# Building a minibinder against a DUF3052 domain protein, one substitution at a time

Target, a DUF3052 domain-containing protein from Dictyobacteraceae: MAINLLTKKLQMKSGQRVLLLNAPLGYLKNLEPLPEGVDPVSTPDGEFDFVQLFVKNLEELAEALPIALQAIKYDALFWIAYPKGGSKAGTDLHRDTLSQAVSEHNFSSVTLVSLDETWSAMRFRPTEQVGQ

Starting binder, a 74-residue minibinder: SEELYRLLAKAQEAQDEYQEKGRKFDPEDYKKFKKLEKEFKKLFKKAEGFTDKEIFLLKSALEDVENQLYFMRQ

Folding the sequences together gives this model.
Amino acid sequence: MAINLLTKKLQMKSGQRVLLLNAPLGYLKNLEPLPEGVDPVSTPDGEFDFVQLFVKNLEELAEALPIALQAIKYDALFWIAYPKGGSKAGTDLHRDTLSQAVSEHNFSSVTLVSLDETWSAMRFRPTEQVGQ
Amino acid sequence: SEELYRLLAKAQEAQDEYQEKGRKFDPEDYKKFKKLEKEFKKLFKKAEGFTDKEIFLLKSALEDVENQLYFMRQ
């Protein structure tokens, strides 16, 4: 069974409950073949081991972040994806503005990865779990 | 390109270990990512014959390593 490099980069593991919020059309194909026992859903139902939220700007982040926060298990995998290119791509999101906005909810950024030519994704953990 | 995929796996392993720890700064982790940065840069200079997909993977991996080095110094 082939291993998808993107799911590996995102630390998506076999058997995880996965929520993909606001994912662009076709994103799920980029995750194939999925880890065994993973069947991503787009609507919250209980708590999840892996949540990935796509937002195009700060306004969308403010609207969607509460939904993602209610859906994620404590210190589970939490990714927020945003467009590359900053203001040239029509977004007020970039590495620092995203980190700052989410820090107000007691989550700290720990890594940033490239998903494709259009999207970057930043991983967040509860601030008390991010090293001293 | 066998060398590219070997480096990608090595970088992923380093990232997995770092993310699990959640450490803010560790000189050993920093040295490991600096070494990976150098290895990816060297590979990029001799990427003759790489496919467009392989070039994308290489550029993406270098970007990821450089972003990780940034977060480790915050």

The binder lays its first and third helices, plus the loop after the first, across one face of the target. That face has a strand running from Ser109 to Ser114, a neighboring strand with Arg123 and Arg125, and a rim of helix and loop residues including Leu5, Lys8, Lys9, Lys84 and Arg95. It is rich in positive charge, with a greasy stripe at Val110, Leu112 and Val113.

At the start, the binder's Asp64 and Glu63 pair with the target's Lys9 and Lys84, Phe71 covers the central strand, and Gln19 reaches the target's Gln11 and Arg123.

Everything below is computed, not measured: a structure prediction model supplies the poses, and its confidence in the interface stands in for the effect of each change. Whether any of these designs really binds is unknown. Each mutant is compared with the best design so far.

## 1. Arginine in place of Asp64

Regarding the target, the mutant with arginine in place of Asp64 is predicted to be a far worse binder than the best design so far, which stays as it is. Asp64 sits on the third helix, where it forms a salt bridge with the target's Lys9, packs on Val113 and hydrogen-bonds to the backbone of Ser114. With arginine there, the model finds no dependable placement for the side chain. The likely reason is charge: arginine would meet Lys9 with repulsion instead of attraction.

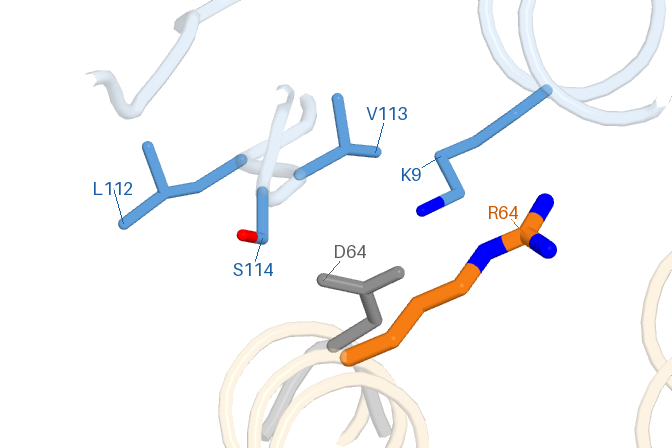
Arginine (orange) in place of the binder's Asp64 (gray), with the target's Lys9, Leu112, Val113 and Ser114 in blue. Only one of the repeated predictions is pictured each time, with dashes for its possible hydrogen bonds; the text follows the consensus of the predictions, so the two can differ.

## 2. Asparagine in place of Asp16, glutamine in place of Phe56

Flag on asparagine in place of Asp16 with glutamine in place of Phe56: possible affinity gain, a plain one by prediction, and both substitutions carry forward. On the first helix, Asp16 hardly meets the target, while Asn16 packs on the target's Gln11. On the third helix, Phe56 lies against the target's Asp116 and Glu117, and Gln56 holds no lasting contact. A greasy ring has little to offer two acids, so losing it may cost little. The pair was tested together, so the gain can't be assigned to either.

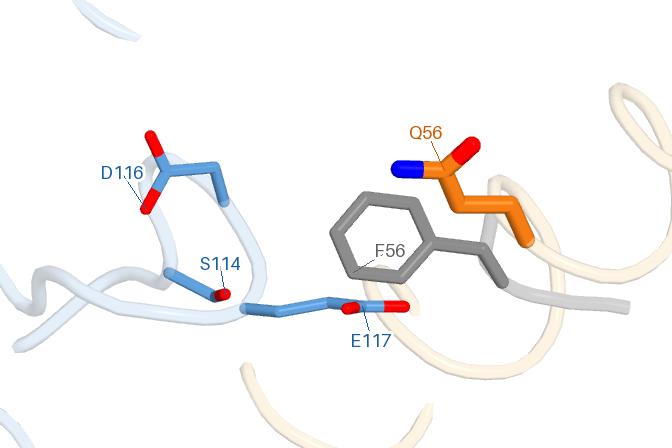
Glutamine in place of the binder's Phe56, with the target's Ser114, Asp116 and Glu117.

## 3. Phenylalanine in place of Tyr5, methionine in place of Asn16

Think of phenylalanine in place of Tyr5 plus methionine in place of Asn16 as a neutral edit for predicted binding; the best design so far is kept. Tyr5, early in the first helix, only grazes the target's Leu5, and Phe5 loses even that. Met16 still packs on the target's Gln11, as Asn16 does, though the binder's Gln12 drops its packing on Lys9. Both positions sit at the margin of the interface, which probably explains why so little changes.

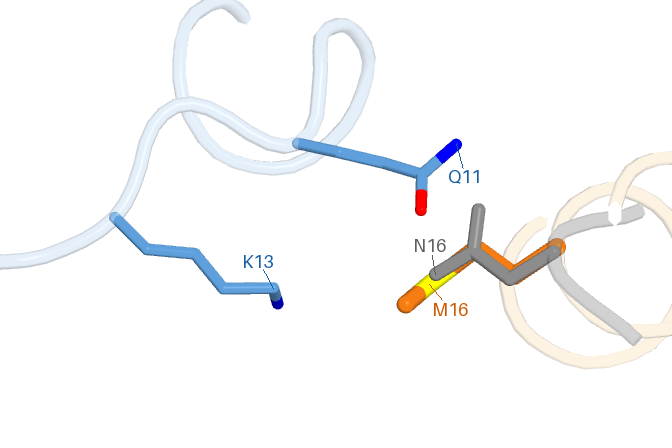
Methionine in place of the binder's Asn16, with the target's Gln11 and Lys13.

## 4. Leucine in place of Glu20, isoleucine in place of Glu63

In the mutant with leucine in place of Glu20 and isoleucine in place of Glu63, the binder's predicted hold on the target is far weaker, so neither substitution is kept. Glu20, near the end of the first helix, forms a salt bridge with the target's Arg123; Leu20 keeps only a backbone hydrogen bond to Arg125. Glu63, on the third helix, pairs with the target's Lys84, and Ile63 has no steady contact. Two acids facing two bases are lost at once, a plausible cause, but the test can't say which matters more.

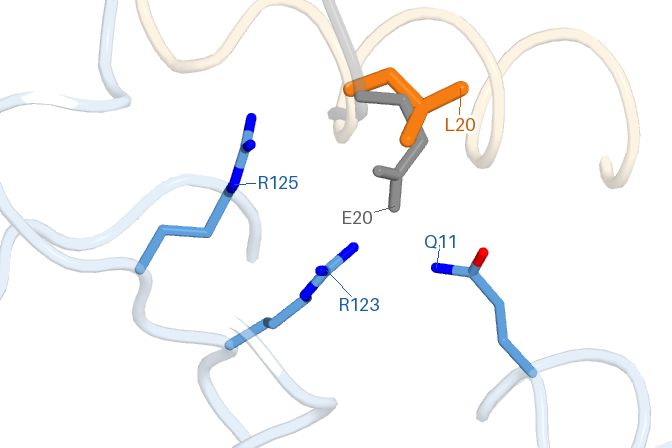
Leucine in place of the binder's Glu20, with the target's Gln11, Arg123 and Arg125.

## 5. Alanine in place of Gln19, phenylalanine in place of Gln56

Regarding the target, the mutant with alanine in place of Gln19 and phenylalanine in place of Gln56 is predicted to be about as good a binder as the best design so far, which stays in place. Gln19 hydrogen-bonds to the target's Gln11 and Arg123 and packs on Val110 and Thr111. Ala19 keeps the Val110 packing and the backbone hydrogen bond to Arg125, but loses the rest. Phe56 settles back against Asp116 and Glu117. The contacts alone don't explain why losing Gln19's polar reach costs so little; the two changes may offset each other.

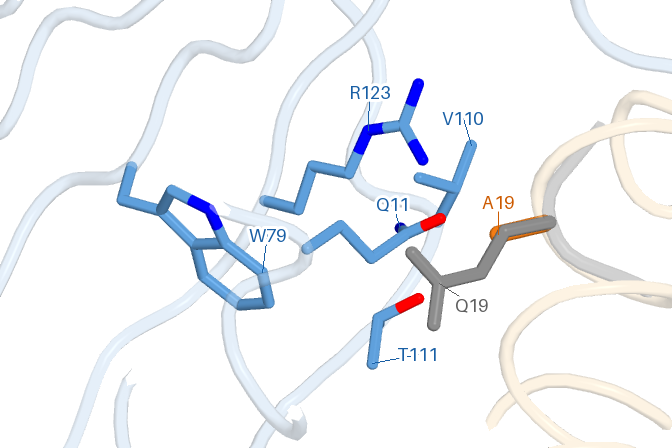
Alanine in place of the binder's Gln19, with the target's Gln11, Trp79, Val110, Thr111 and Arg123.

## 6. Asparagine in place of Ser60 and of Gln68

Flag on asparagine in place of both Ser60 and Gln68: possible affinity loss, plain in size, and the best design so far stands. Both residues are on the third helix. Ser60 hydrogen-bonds to the target's Lys9; Asn60 turns to Ser114 instead, bonding to it and packing on it. Asn68 keeps the hydrogen bond to Thr111 that Gln68 makes. Elsewhere, the binder's Phe71 loses its packing on Met122. Giving up the partnership with Lys9 may hurt, but the two substitutions aren't separated.

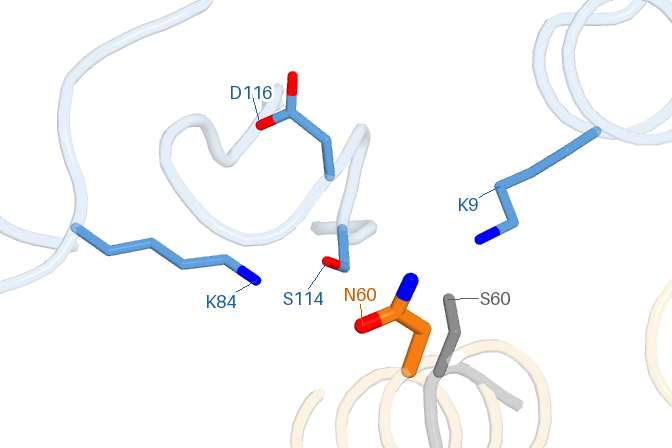
Asparagine in place of the binder's Ser60, with the target's Lys9, Lys84, Ser114 and Asp116.

## 7. Lysine in place of Glu20, glutamate in place of Asp64

Think of lysine in place of Glu20 plus glutamate in place of Asp64 as a large downgrade to predicted binding; neither is adopted. Glu64 still manages the salt bridge with the target's Lys9, the packing on Val113 and the hydrogen bond to the backbone of Ser114. Lys20, by contrast, loses both the salt bridge with Arg123 and the backbone hydrogen bond to Arg125. Lysine near two arginines invites repulsion, so it looks the likelier culprit, though the longer acid at 64 isn't cleared. The binder's Leu57, Ser60 and Glu63 also lose their contacts with Leu5, Lys9 and Lys84.

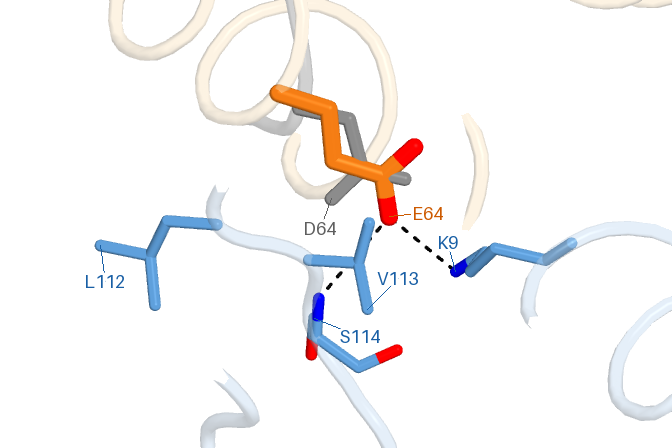
Glutamate in place of the binder's Asp64, with the target's Lys9, Leu112, Val113 and Ser114.

## 8. Serine in place of Phe71

In the mutant with serine in place of Phe71, the binder's predicted hold on the target is about unchanged, and the best design so far keeps its phenylalanine. Near the end of the third helix, Phe71 packs on the target's Arg95, Ser109, Thr111, Leu112 and Met122. Ser71 merely grazes Arg95. The binder's Lys24 and Gln68 also lose contacts, with Gly131 and Thr111. So much lost packing would normally be expected to cost something, and the contacts don't explain why it doesn't here.

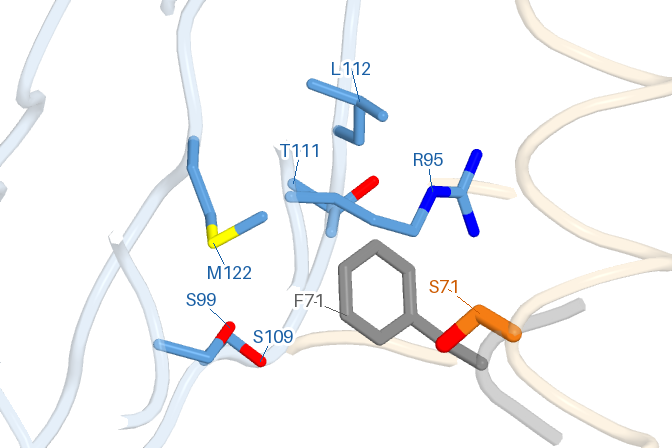
Serine in place of the binder's Phe71, with the target's Arg95, Ser99, Ser109, Thr111, Leu112 and Met122.

## 9. Lysine in place of Asp64

Regarding the target, the mutant with lysine in place of Asp64 is predicted to be a far worse binder than the best design so far, which is retained. Asp64's salt bridge with the target's Lys9, its packing on Val113 and its hydrogen bond to the backbone of Ser114 all go, and the model can't place the new side chain with confidence. As with arginine at this position, a positive charge facing Lys9 is the probable problem, and here too the substitution is tested alone.

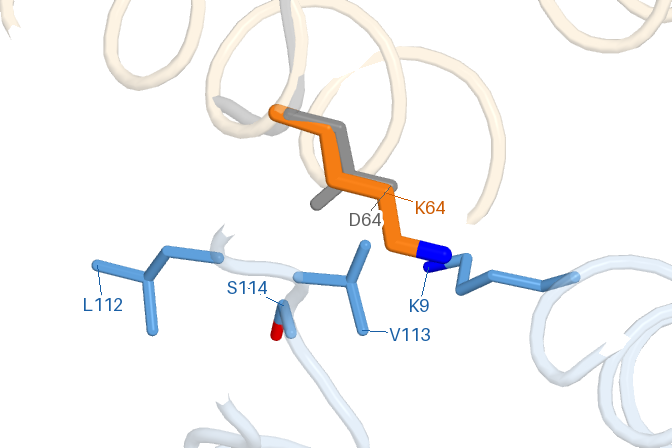
Lysine in place of the binder's Asp64, the mutant laid onto the earlier design's pose, with the target's Lys9, Leu112, Val113 and Ser114.

## 10. Methionine in place of Gln19, serine in place of Phe71

Flag on methionine in place of Gln19 with serine in place of Phe71: possible affinity loss, and a large one, so nothing carries forward. Met19 packs on the target's Gln11, Trp79 and Thr111, but gives up the hydrogen bonds to Gln11 and Arg123 and the backbone one to Arg125. Ser71 has no steady contact. Serine at 71 was about neutral by itself, so suspicion falls on methionine, or on the combination. A bulky greasy side chain may sit poorly beside polar Gln11 and charged Arg123, where small alanine was tolerated.

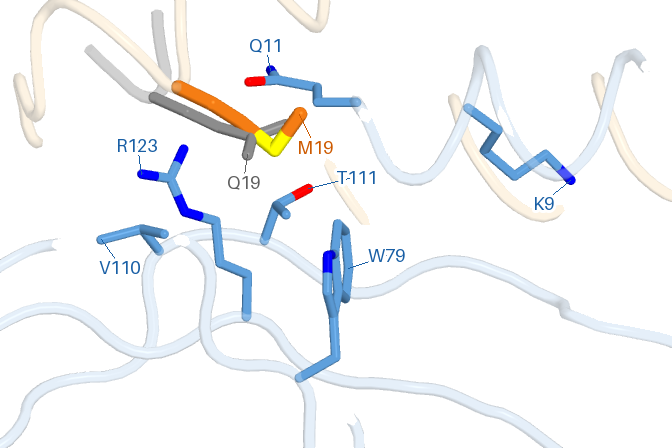
Methionine in place of the binder's Gln19, with the target's Lys9, Gln11, Trp79, Val110, Thr111 and Arg123.

## 11. Histidine in place of Arg23

Think of histidine in place of Arg23 as a large upgrade to predicted binding; it joins the best design so far. Arg23, in the loop after the first helix, hardly meets the target's Gly131. His23 packs on Val110 and Arg125 and hydrogen-bonds to Arg125, while the neighboring Gly22 gains a backbone hydrogen bond to Arg125. A few first-helix contacts disappear, including Gln19's packing on Thr111. Histidine is aromatic, polar and usually mostly neutral, which may let it serve both a greasy valine and an arginine that would repel another arginine.

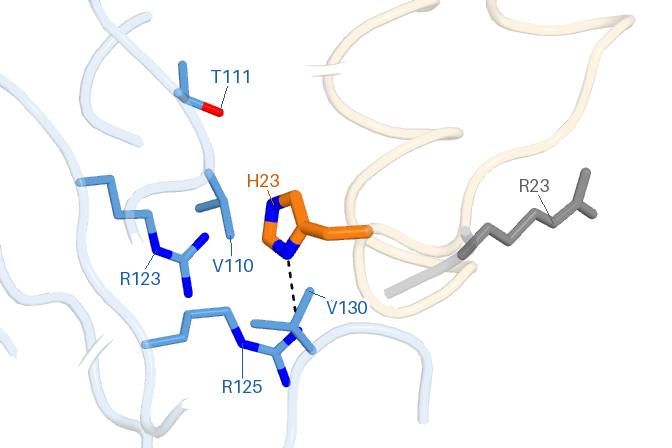
Histidine in place of the binder's Arg23, the old binder laid onto the new pose, with the target's Val110, Thr111, Arg123, Arg125 and Val130.

## 12. Asparagine in place of Gly22

In the mutant with asparagine in place of Gly22, the binder's predicted hold on the target is weaker, and glycine stays. Gly22 works through its backbone, with hydrogen bonds to the target's Arg125 and to the backbone of Gly131. Asn22 keeps both and adds more: its side chain hydrogen-bonds to Arg125 and to the backbone of Gln129, and it packs on Gln132. On contacts alone this should look better, so they don't explain the drop.

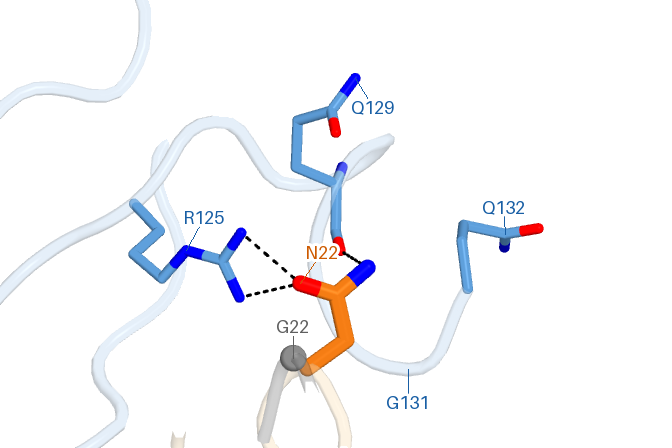
Asparagine in place of the binder's Gly22, with the target's Arg125, Gln129, Gly131 and Gln132.

## 13. Serine in place of Asp64, histidine in place of Asn67

Regarding the target, the mutant with serine in place of Asp64 and histidine in place of Asn67 is predicted to be a far worse binder than the best design so far, which is unchanged. Ser64 loses the salt bridge with the target's Lys9 and only brushes Leu112, Val113 and Ser114. His67 keeps Asn67's hydrogen bond to Arg95 and packing on Leu112, and adds packing on Arg95. The binder's Gln68 loses its hydrogen bonds to Thr111 and the backbone of Val110. The missing acid at 64 is the more likely cause, though the pair isn't split.

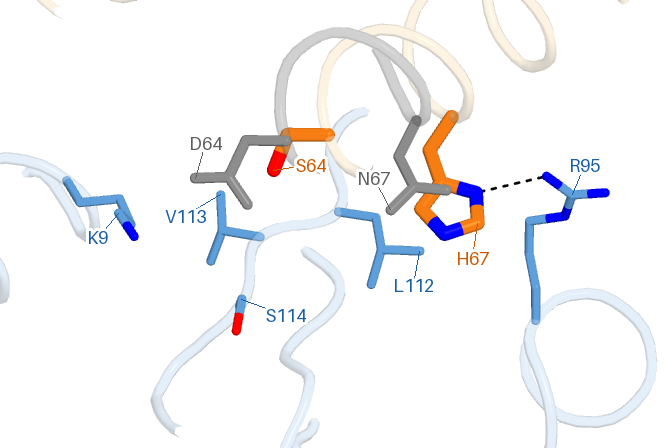
Serine in place of the binder's Asp64 and histidine in place of its Asn67, with the target's Lys9, Arg95, Leu112, Val113 and Ser114.

## 14. Serine in place of Gln12

Flag on serine in place of Gln12: possible affinity loss, plain in size, so glutamine remains. Gln12, on the first helix, packs on the target's Lys8. Ser12 is shorter and scarcely reaches Lys8 or Leu5, which probably leaves this edge less well covered. The binder's Glu13 picks up a salt bridge with Lys8, but contacts at Gly22, Lys24 and Leu57 fall away, and the new pairing doesn't make up the predicted difference.

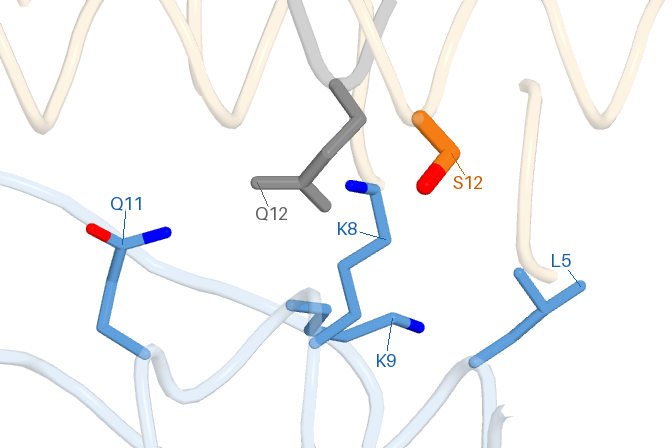
Serine in place of the binder's Gln12, with the target's Leu5, Lys8, Lys9 and Gln11.

## 15. Glutamate in place of His23, valine in place of Leu57

Think of glutamate in place of His23 plus valine in place of Leu57 as a large downgrade to predicted binding; both are dropped. Glu23 still packs on the target's Val110 and forms salt bridges with Arg123 and Arg125, which sounds favorable. But Val57, on the third helix, loses Leu57's packing on the target's Leu5, and the binder's Gln19 loses its hydrogen bond to Arg123. The shorter valine may simply fall short of Leu5, yet the fault could lie with either substitution.

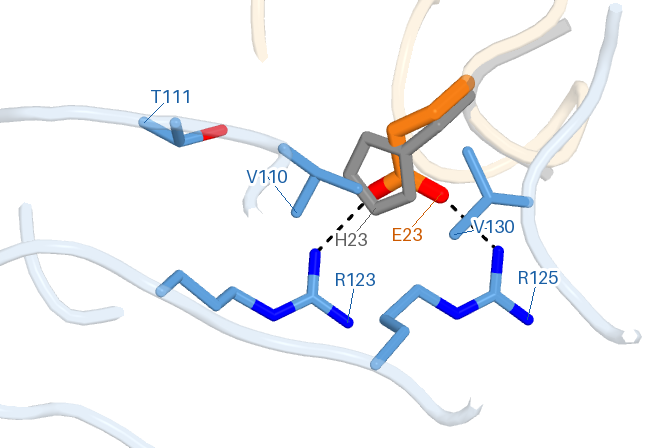
Glutamate in place of the binder's His23, with the target's Val110, Thr111, Arg123, Arg125 and Val130.

## 16. Glutamate in place of Gln19, leucine in place of Phe71

In the mutant with glutamate in place of Gln19 and leucine in place of Phe71, the binder's predicted hold on the target is stronger, by a plain margin, and both substitutions carry forward. Glu19 keeps the hydrogen bond to the target's Gln11 and turns the one to Arg123 into a salt bridge. Leu71 packs on Thr111 and Leu112 only, leaving Arg95, Ser109 and Met122. Opposite charges at 19 offer a sensible reason for the gain, but leucine's share is unknown.

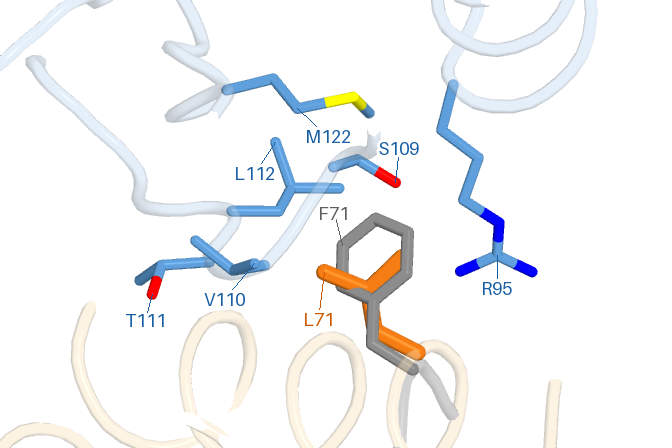
Leucine in place of the binder's Phe71, with the target's Arg95, Ser109, Val110, Thr111, Leu112 and Met122.

## 17. Phenylalanine in place of Asp64, serine in place of Tyr70

Regarding the target, the mutant with phenylalanine in place of Asp64 and serine in place of Tyr70 is predicted to be a far worse binder than the best design so far, which stands. Phe64 keeps the packing on Val113 but can't pair with Lys9, and the hydrogen bond to the backbone of Ser114 is gone. Ser70 still packs on and hydrogen-bonds to Arg95, but loses Tyr70's hydrogen bond to Asp96. Losing the acid beside Lys9 is a likely contributor; the share due to Ser70 is open.

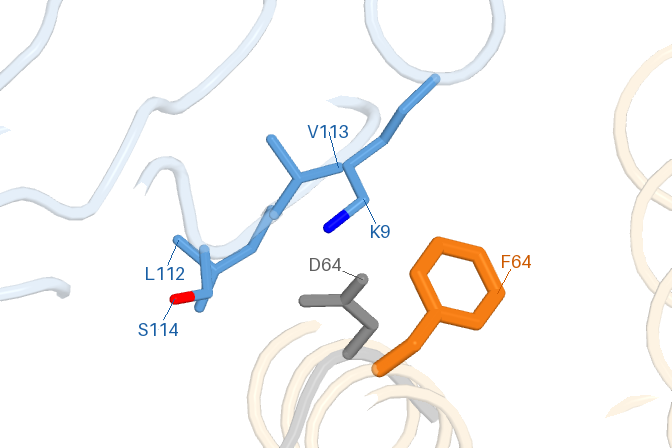
Phenylalanine in place of the binder's Asp64, with the target's Lys9, Leu112, Val113 and Ser114.

## 18. Arginine in place of Gly22

Flag on arginine in place of Gly22: possible no-op for affinity, so the best design so far keeps glycine. Arg22 gains a salt bridge with the target's Asp75, a hydrogen bond to Gln129 and packing on Gly131 and Gln132, and retains the backbone pairing with Gly131. Against that, it loses the backbone hydrogen bond to Arg125 and brings a like charge close to that residue. Attraction and repulsion may roughly cancel.

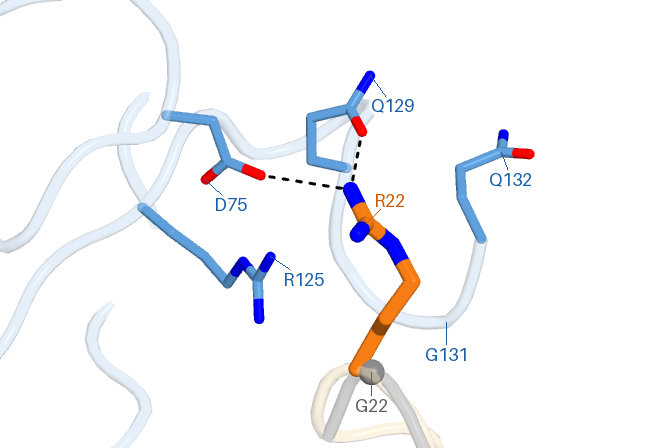
Arginine in place of the binder's Gly22, with the target's Asp75, Arg125, Gln129, Gly131 and Gln132.

## 19. Lysine in place of Glu63, aspartate in place of Leu71

Think of lysine in place of Glu63 plus aspartate in place of Leu71 as a large downgrade to predicted binding; neither is kept. Glu63's salt bridge with the target's Lys84 and Leu71's packing on Thr111 and Leu112 are both lost, and the model places neither new side chain reliably. Lysine would face Lys84 with like charge, and aspartate would put a charge against greasy Leu112. Either could be to blame.

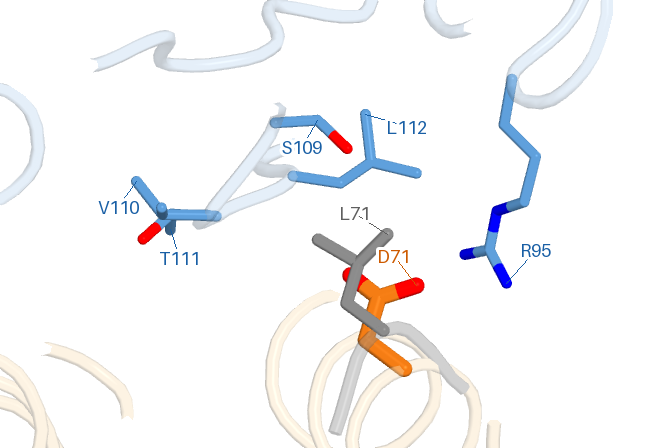
Aspartate in place of the binder's Leu71, with the target's Arg95, Ser109, Val110, Thr111 and Leu112.

## The best design overall

The overall best is the mutant from section 16, predicted to be far better than the start. It carries Asn16, Glu19, His23, Gln56 and Leu71.

Final binder: SEELYRLLAKAQEAQNEYEEKGHKFDPEDYKKFKKLEKEFKKLFKKAEGFTDKEIQLLKSALEDVENQLYLMRQ

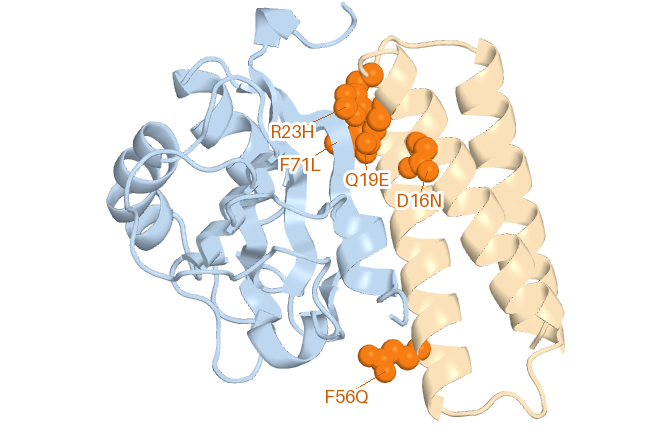
The whole final complex, with the target in pale blue, the binder in pale orange, and the side chains that differ from the start as orange spheres.

## What this target wants from a binder

The predictions favor acids on the binder opposite the target's basic residues. Asp64 is the clearest case: arginine and lysine each fail badly alone, and serine, phenylalanine and glutamate all appear in much weaker pairs. Keep aspartate there, facing Lys9. Glu63 opposite Lys84 and Glu20 near Arg123 look worth keeping too, though they were only changed alongside other residues. Glu19 suits Arg123 and Gln11; alanine there seems tolerable, while methionine is best avoided.

More charge isn't always better. At position 23, beside Val110 and Arg125, histidine is strongly favored over arginine, and glutamate came with a large predicted loss despite its salt bridges, in a pair that also shortened Leu57. Leucine at 57, against the target's Leu5, is the safer choice.

Over Thr111 and Leu112, position 71 accepts leucine, and phenylalanine or serine looked equivalent in an earlier background; a charge there is a risk. Gln12 should stay long enough to cover Lys8. Ser60 and Gln68 are better left alone, since changing them together weakens the prediction. Gly22 gains nothing from a larger side chain, even one that adds contacts. Positions 5, 16 and 56 lie at the edge and seem more forgiving.

The broad lesson is to match charge and size at the few central positions, and not to treat a longer list of contacts as proof of a better interface.